A tryptophan in a helix, just beyond a pair of histidines, marks the site that this nanobody (VHH) was modelled against. The target was a DUF5666 domain-containing protein from a Gemmatimonadales bacterium, possibly a single domain of it. All structures and outcomes here were computed rather than measured.

Target: MSKLLIGAGVLTGALHHGWADYDSDRAFTLEGTIRKVEYVNPHVLVQVRPAADTTRIWLAVLAPPSRMTRRGLPQDSVRVGQSATLYGYPHREHSDEMRTERITIGDRTTELR

Starting nanobody: QVQLVESGGGLVQPGGSLRLSCAASGITFGGYIAGWYRQAPGKQRELVARSLGEGFIRYADSVKGRFTISRDNDKSTVYLQMNSLKPEDTAVYYCNIKVGGPDDDDEEESWGQGTQVTVSS

Computed backbone of the complex, before any changes:
């Protein structure tokens, strides 16, 4: 899975740590309402409308479905309309995108890393 | 192992249209993150369009309303529809695919060879 060489050009796949694209020196908390959910691989995805600025929509990258489920967040537990608090790291290059280390829905906080 | 083959570039007049295709092979069942990037001579590669999931799409401001990323998962193919082309869209366009790696947090990233788009004034 690590490398592939292709005929007329050298095309190589490389392992990429998904957290490296996000800035861990700028950890922050996002509070808002879930507006869209895709419970898919490689990561569960949510759109969050921040309570502090309803003119913005953040894309939050969560854990893979298998980890979400093992940690107590199966597909039907993450729904449009829920209030959520997300702690994580902003993308280094793409605005309004974050990778989520933990998420609070209701009174439960779930670690995603 | 993921192999990417890009096509659809070429020479076009301002205001014209092109459709880029990125055929991926070696993707096992599951999802992937797809993107189109471009690089003009003497400039850094920049994001054009990014699809994290089917409904989670981002565009560079310079292409919003003119370009559309889409995917056909049955064919493992990602498209970039480019309308109302301008000379500043001239660049080599690269397809980028990320799939899940051997660990939950690892991703395998693959790049295409690039396809030239030239918009002549």
């Amino acid at each position: 899975m690590s490398k592939l060489l292709i005929g007329a050009g050298v095309l190589t796949g490389a392992l990429h740590h998904g957290w490296a694209d996000y800035d861990s020196d700028r950890a922050f908390t996002l509070e808002g309402t879930i507006r869209k959910v895709e419970y898919v691989n490689p990561h569960v995805l949510v759109q969050v409308r921040p309570a502090a600025d309803t003119t913005r929509i953040w894309l939050a990258v969560l854990a893979p479905p298998s980890r979400m489920t093992r940690r107590g967040l199966p597909q039907d537990s993450v729904r449009v309309g829920q209030s959520a608090t997300l702690y994580g790291y902003p993308h280094r290059e793409h605005s309004d995108e974050m990778r989520t280390e933990r998420i609070t829905i209701g009174d439960r906080t779930t670690e995603l890393r | 192992q993921v192999q990417l083959v890009e096509s659809g570039g070429g020479l076009v007049q301002p205001g014209g249209s092109l459709r880029l295709s990125c055929a991926a092979s070696g993707i096992t069942f599951g999802g992937y993150i797809a993107g189109w990037y471009r690089q003009a001579p003497g400039k850094q590669r920049e994001l054009v369009a990014r699809s994290l999931g089917e409904g989670f799409i981002r565009y560079a401001d310079s292409v919003k309303g003119r370009f559309t990323i889409s995917r056909d998962n049955d064919k493992s193919t990602v498209y970039l529809q480019m309308n109302s082309l301008k000379p500043e869209d001239t660049a080599v366009y690269y397809c980028n695919i990320k799939v899940g790696g051997p660990d939950d947090d690892d991703e395998e990233e693959s790049w295409g060879q690039g396809t030239q788009v030239t918009v002549s004034s």

Residues were numbered sequentially along each chain, not by an antibody scheme. Every mutation was in the binder, and each variant was built on, and compared with, the best design so far.

## Arg58Tyr

In CDR2, Arg58 lay against target Leu59 and hydrogen-bonded to the backbone of target Asp96. Tyrosine was predicted to leave affinity about as it was and was not kept. It made no lasting contact, but the pose shifted and binder Leu52 reached target Leu59, perhaps compensating.

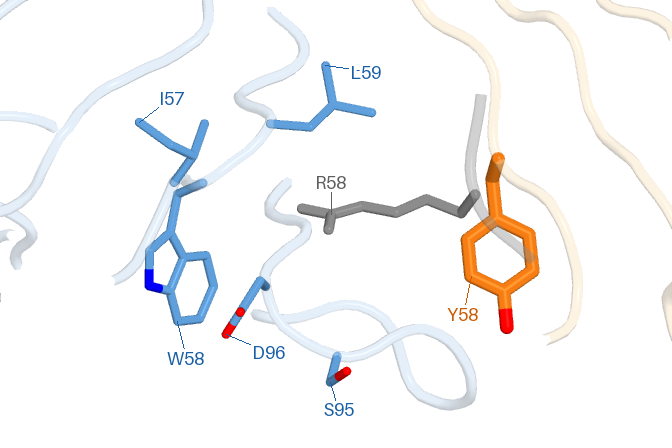
Arg58Tyr near target Leu59 and Asp96, with the old side chain gray, the new one orange and target residues blue. Throughout, dashed lines are the polar contacts of just the one model drawn; the text counts only contacts that most of the models share.

## Arg58Ser

Serine next replaced the same arginine, with its contacts to target Leu59 and Asp96. For predicted binding, this was detrimental. Ser58 hydrogen-bonded to target His94 and Glu97, while the pose moved and binder Asp105 left target Trp19. These contacts did not clearly explain the decline.

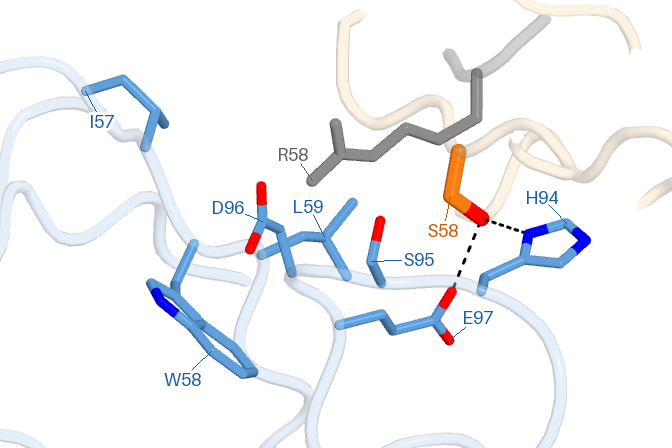
Arg58Ser beside target Leu59, His94, Asp96 and Glu97.

## Gly31Leu

Gly31, in CDR1, only grazed target Asn41 and Pro42. The leucine variant came out ahead in predicted affinity and became the best design so far. Leu31 itself merely brushed Pro42, but binder Phe29 settled against both target residues and binder Tyr32 hydrogen-bonded to target Tyr22. Binder Ile33 left Pro42, and binder Asp105 left target Trp19. The benefit was probably indirect, through a reseated CDR1.

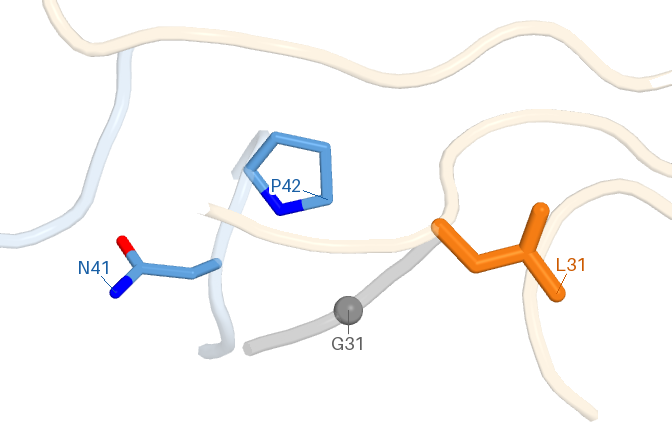
Gly31Leu beside target Asn41 and Pro42.

## Ser110Arg

Ser110, in CDR3, had no steady partner on the target. Arginine left computed affinity essentially unchanged and was not retained. It only skimmed target Ala14, suggesting a peripheral position.

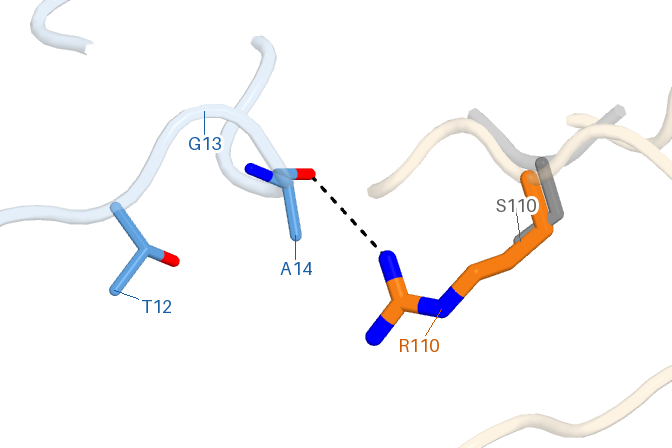
Ser110Arg near target Thr12, Gly13 and Ala14.

## Tyr32Ser

Tyr32, in CDR1, rested on target Pro42, His43 and Val61 and hydrogen-bonded to target Tyr22. Serine was detrimental to modelled binding. It retained only Pro42, the pose shifted, and binder Phe29 came away from the target. The small side chain probably could not cover the surface that the ring had.

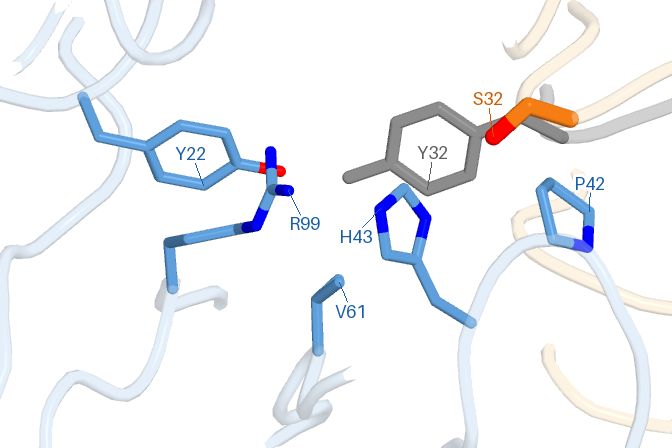
Tyr32Ser among target Tyr22, Pro42, His43 and Val61.

## Gly53Asn

Gly53, in CDR2, made glancing contact with target Glu38 and Leu45. The asparagine variant came out even in predicted affinity and was set aside. Asn53 packed against Leu45 and hydrogen-bonded to the backbone of target His43, but binder Phe29 lost its packing and binder Tyr32 its hydrogen bond. Gains and losses may have cancelled.

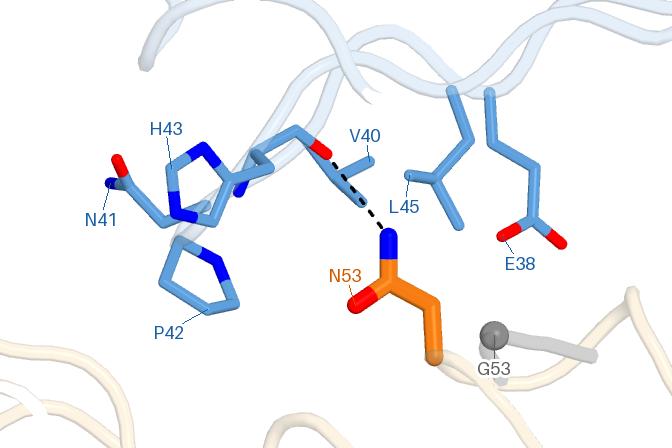
Gly53Asn beside target Glu38, His43 and Leu45.

## Tyr32Phe

This mutation removed the hydroxyl that linked Tyr32 to target Tyr22. Predicted affinity stayed about the same, and tyrosine was retained. Phe32 still covered target Pro42, His43 and Val61, implying that the ring mattered more than the hydrogen bond.

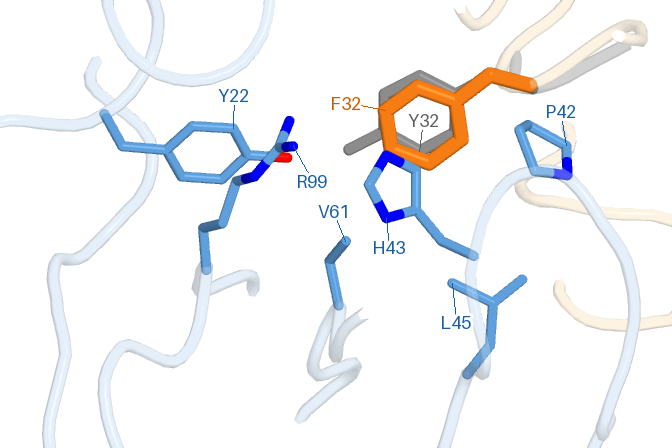
Tyr32Phe among target Tyr22, Pro42, His43 and Val61.

## Tyr32Ile

A branched aliphatic side chain replaced the ring lying on target Pro42, His43 and Val61. The effect on computed binding was unfavorable. Ile32 reached only Pro42, and binder Phe29 lost its contacts as the pose changed. Hydrophobicity apparently could not substitute for a ring's reach and flat face.

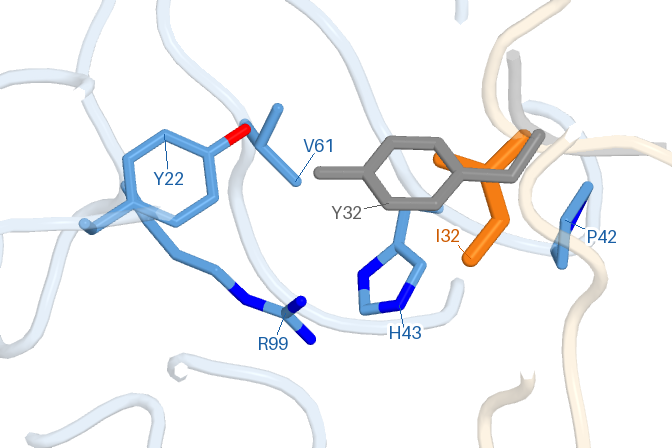
Tyr32Ile beside target Pro42, His43 and Val61.

## Tyr32Arg

Arginine brought a positive charge to the tyrosine's place on target Pro42, His43 and Val61. This variant fell far behind in predicted affinity. Arg32 touched Pro42 and hydrogen-bonded to His43, but missed Val61, and the pose shifted. A flexible, charged side chain probably suited this largely nonpolar patch poorly.

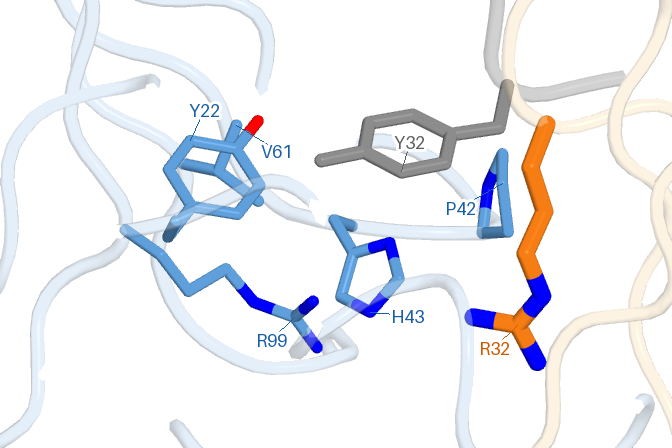
Tyr32Arg among target Pro42, His43, Val61 and Arg99.

## Arg50Pro

Arg50, in CDR2, packed against and hydrogen-bonded to target His94 and formed a salt bridge with target Glu97. Proline was predicted to weaken affinity greatly. The complex could not be modelled reliably, so new contacts were unknown. Proline offered neither the charge nor the hydrogen-bond donors, and may also have distorted the backbone.

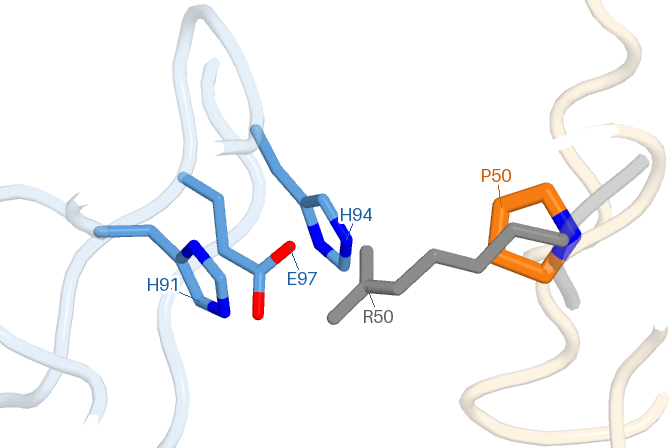
Arg50Pro near target His91, His94 and Glu97.

## Gly55Thr/Asp104Glu

Gly55, in CDR2, hydrogen-bonded through its backbone to target Glu38 and Gln47. Asp104, in CDR3, by now contacted target Trp19 and formed salt bridges with target Arg67 and Arg99. Together the mutations were beneficial to predicted binding, and both were carried forward.

Thr55 kept the backbone bonds and added side-chain hydrogen bonds to both partners. The longer Glu104 packed on target Pro64, hydrogen-bonded to target Ser66 and paired with target Arg67 and Arg70 on a basic helix. Binder Asp105 also gained a salt bridge to Arg67 and a backbone bond to target Gly18. Either mutation could have been responsible, since neither was tested alone.

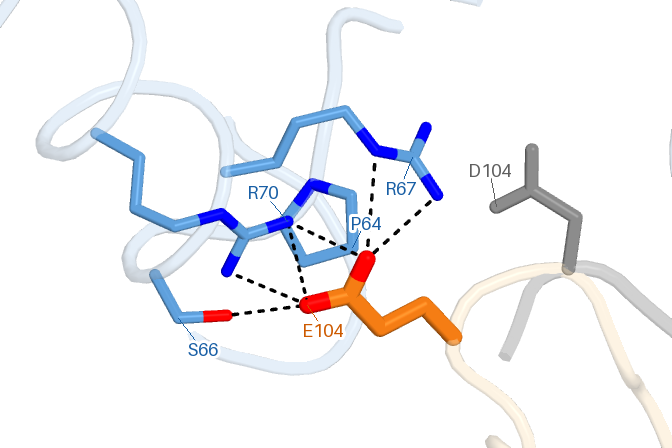
Asp104Glu beside target Pro64, Ser66, Arg67 and Arg70, with the old binder laid onto the new pose.

## Arg58Lys

Arg58 now hydrogen-bonded to the backbone of target Ile57 and formed a salt bridge with target Asp96. The lysine variant came out ahead in modelled affinity and became the best design so far. Lys58 bonded to the backbone of target Ser95 and paired with target Glu97, while binder Leu52 gained packing on target Leu45. Lysine may have placed its charge better, although the neutral result with tyrosine suggested that charge was not essential here.

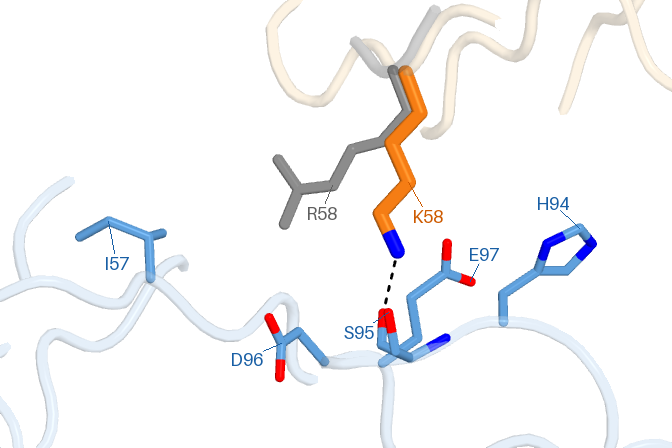
Arg58Lys near target Ile57, Ser95, Asp96 and Glu97.

## Glu107His

Glu107, in CDR3, paired backbone to backbone with target His16, lay on target Gly18, hydrogen-bonded to target His43 and formed a salt bridge with target Arg99. It also sat near the like charge of target Asp21. Histidine left predicted affinity much as it was and was not adopted. It preserved the His16 and His43 bonds, and relief from repulsion may have offset the lost salt bridge.

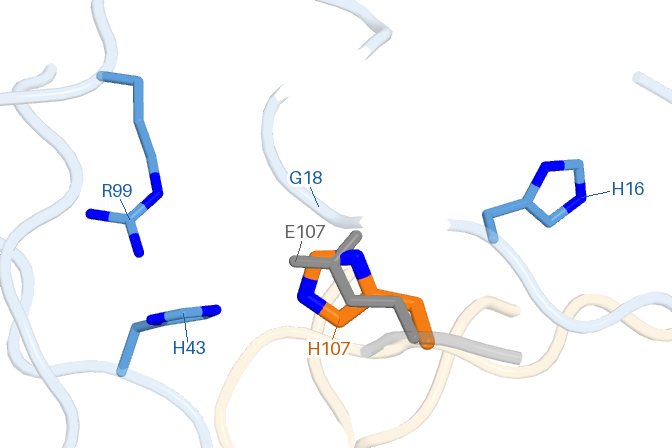
Glu107His among target His16, Gly18, His43 and Arg99.

## Glu107Ser

Serine then replaced the glutamate that linked target His16, His43 and Arg99. For computed binding, the mutation was detrimental. Ser107 only brushed target Gly18, and binder Glu109 lost its backbone bond to target Ala14. A side chain long enough to reach His43 probably helped hold CDR3 against the target's strand.

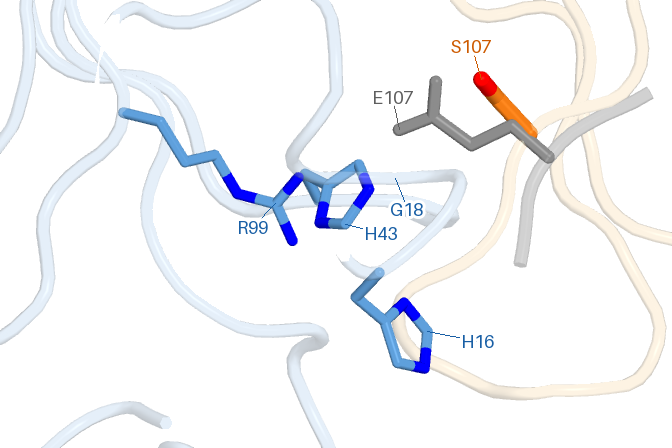
Glu107Ser among target His16, Gly18, His43 and Arg99.

## Glu109Arg

Glu109, in CDR3, made a backbone-to-backbone hydrogen bond with target Ala14. The arginine variant came out behind in predicted affinity. That bond disappeared and Arg109 barely reached target His16, although binder Glu108 gained packing on target Leu15. The strand pairing probably loosened, but the contacts did not show why a side-chain change disturbed it.

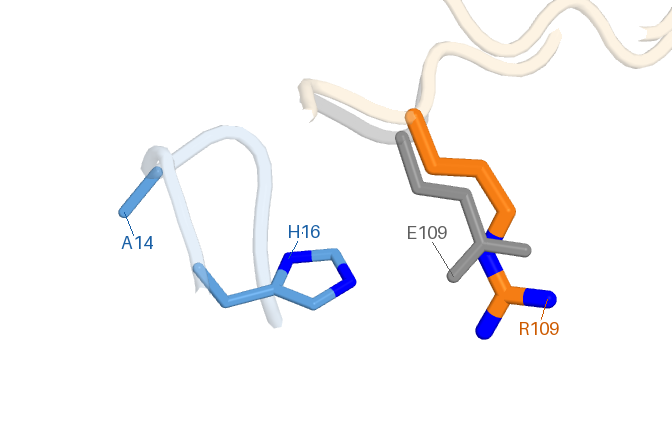
Glu109Arg near target Ala14 and His16.

## Arg50Leu

Leucine replaced the arginine that engaged target His94 and Glu97. Affinity was predicted to drop sharply. Leu50 still packed on His94 but made neither polar interaction. The pose shifted, and binder Tyr32, Thr55 and Phe56 each lost a contact. Taken with the proline result, this suggested that arginine's charge and hydrogen bonding anchored the interface.

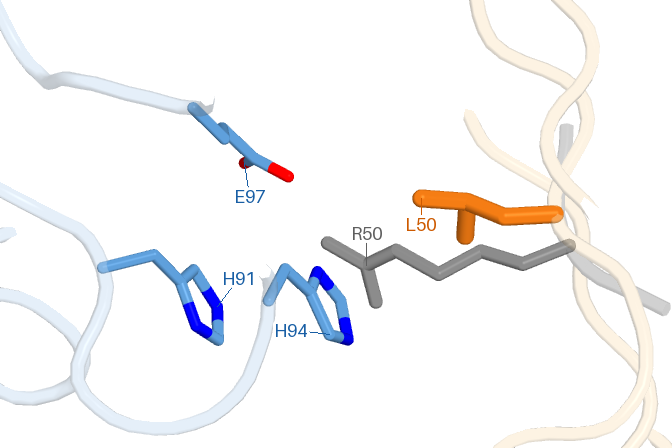
Arg50Leu near target His91, His94 and Glu97.

## Phe29Tyr/Tyr32Arg

In CDR1, Phe29 now only grazed target Asn41 and Pro42, while Tyr32 covered target Pro42, His43 and Val61. The pair was strongly detrimental to predicted binding. Tyr29 made no stable contact, Arg32 kept only Pro42, and several CDR2 and CDR3 contacts vanished. Tyr32Arg had already fared badly alone and could have accounted for the loss; the role of Phe29Tyr remained unresolved.

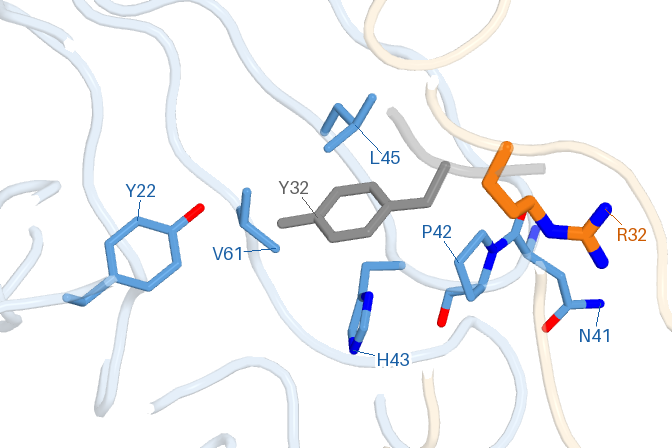
Tyr32Arg near target Pro42, His43 and Val61.

## The final design and its site

The best design overall carried Gly31Leu/Gly55Thr/Arg58Lys/Asp104Glu. Its interface was modelled with confidence, and its predicted binding was far better than that of the starting nanobody.

Final nanobody: QVQLVESGGGLVQPGGSLRLSCAASGITFGLYIAGWYRQAPGKQRELVARSLGETFIKYADSVKGRFTISRDNDKSTVYLQMNSLKPEDTAVYYCNIKVGGPDEDDEEESWGQGTQVTVSS

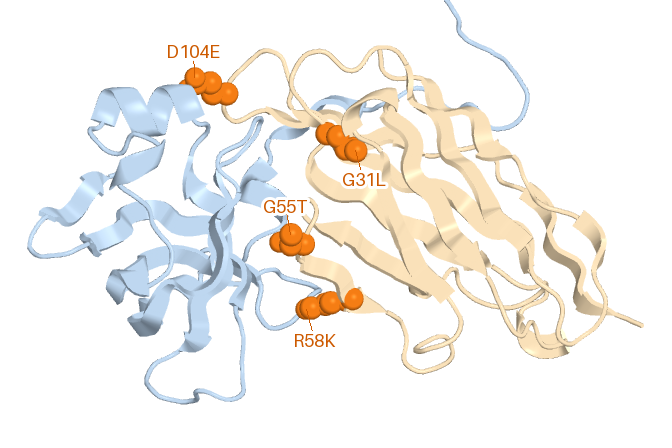
The final complex, with the target pale blue, the binder pale orange and side chains that differ from the start as orange spheres.

The predictions favored two anchors above all: an aromatic ring at binder position 32, over target Pro42, His43 and Val61, and arginine at 50, against target His94 and Glu97. They also favored lysine at 58 beside that same glutamate, and leucine at 31, apparently for its effect on CDR1. Thr55, bonding to target Glu38 and Gln47, and Glu104, facing target Arg67 and Arg70, were favored as a pair. In CDR3, the models preferred intact backbone pairing with target Ala14 and His16, and a polar side chain at 107 long enough to reach target His43. The predictions argued against small, aliphatic or cationic residues at 32, proline or leucine at 50, serine at 58 or 107, and arginine at 109.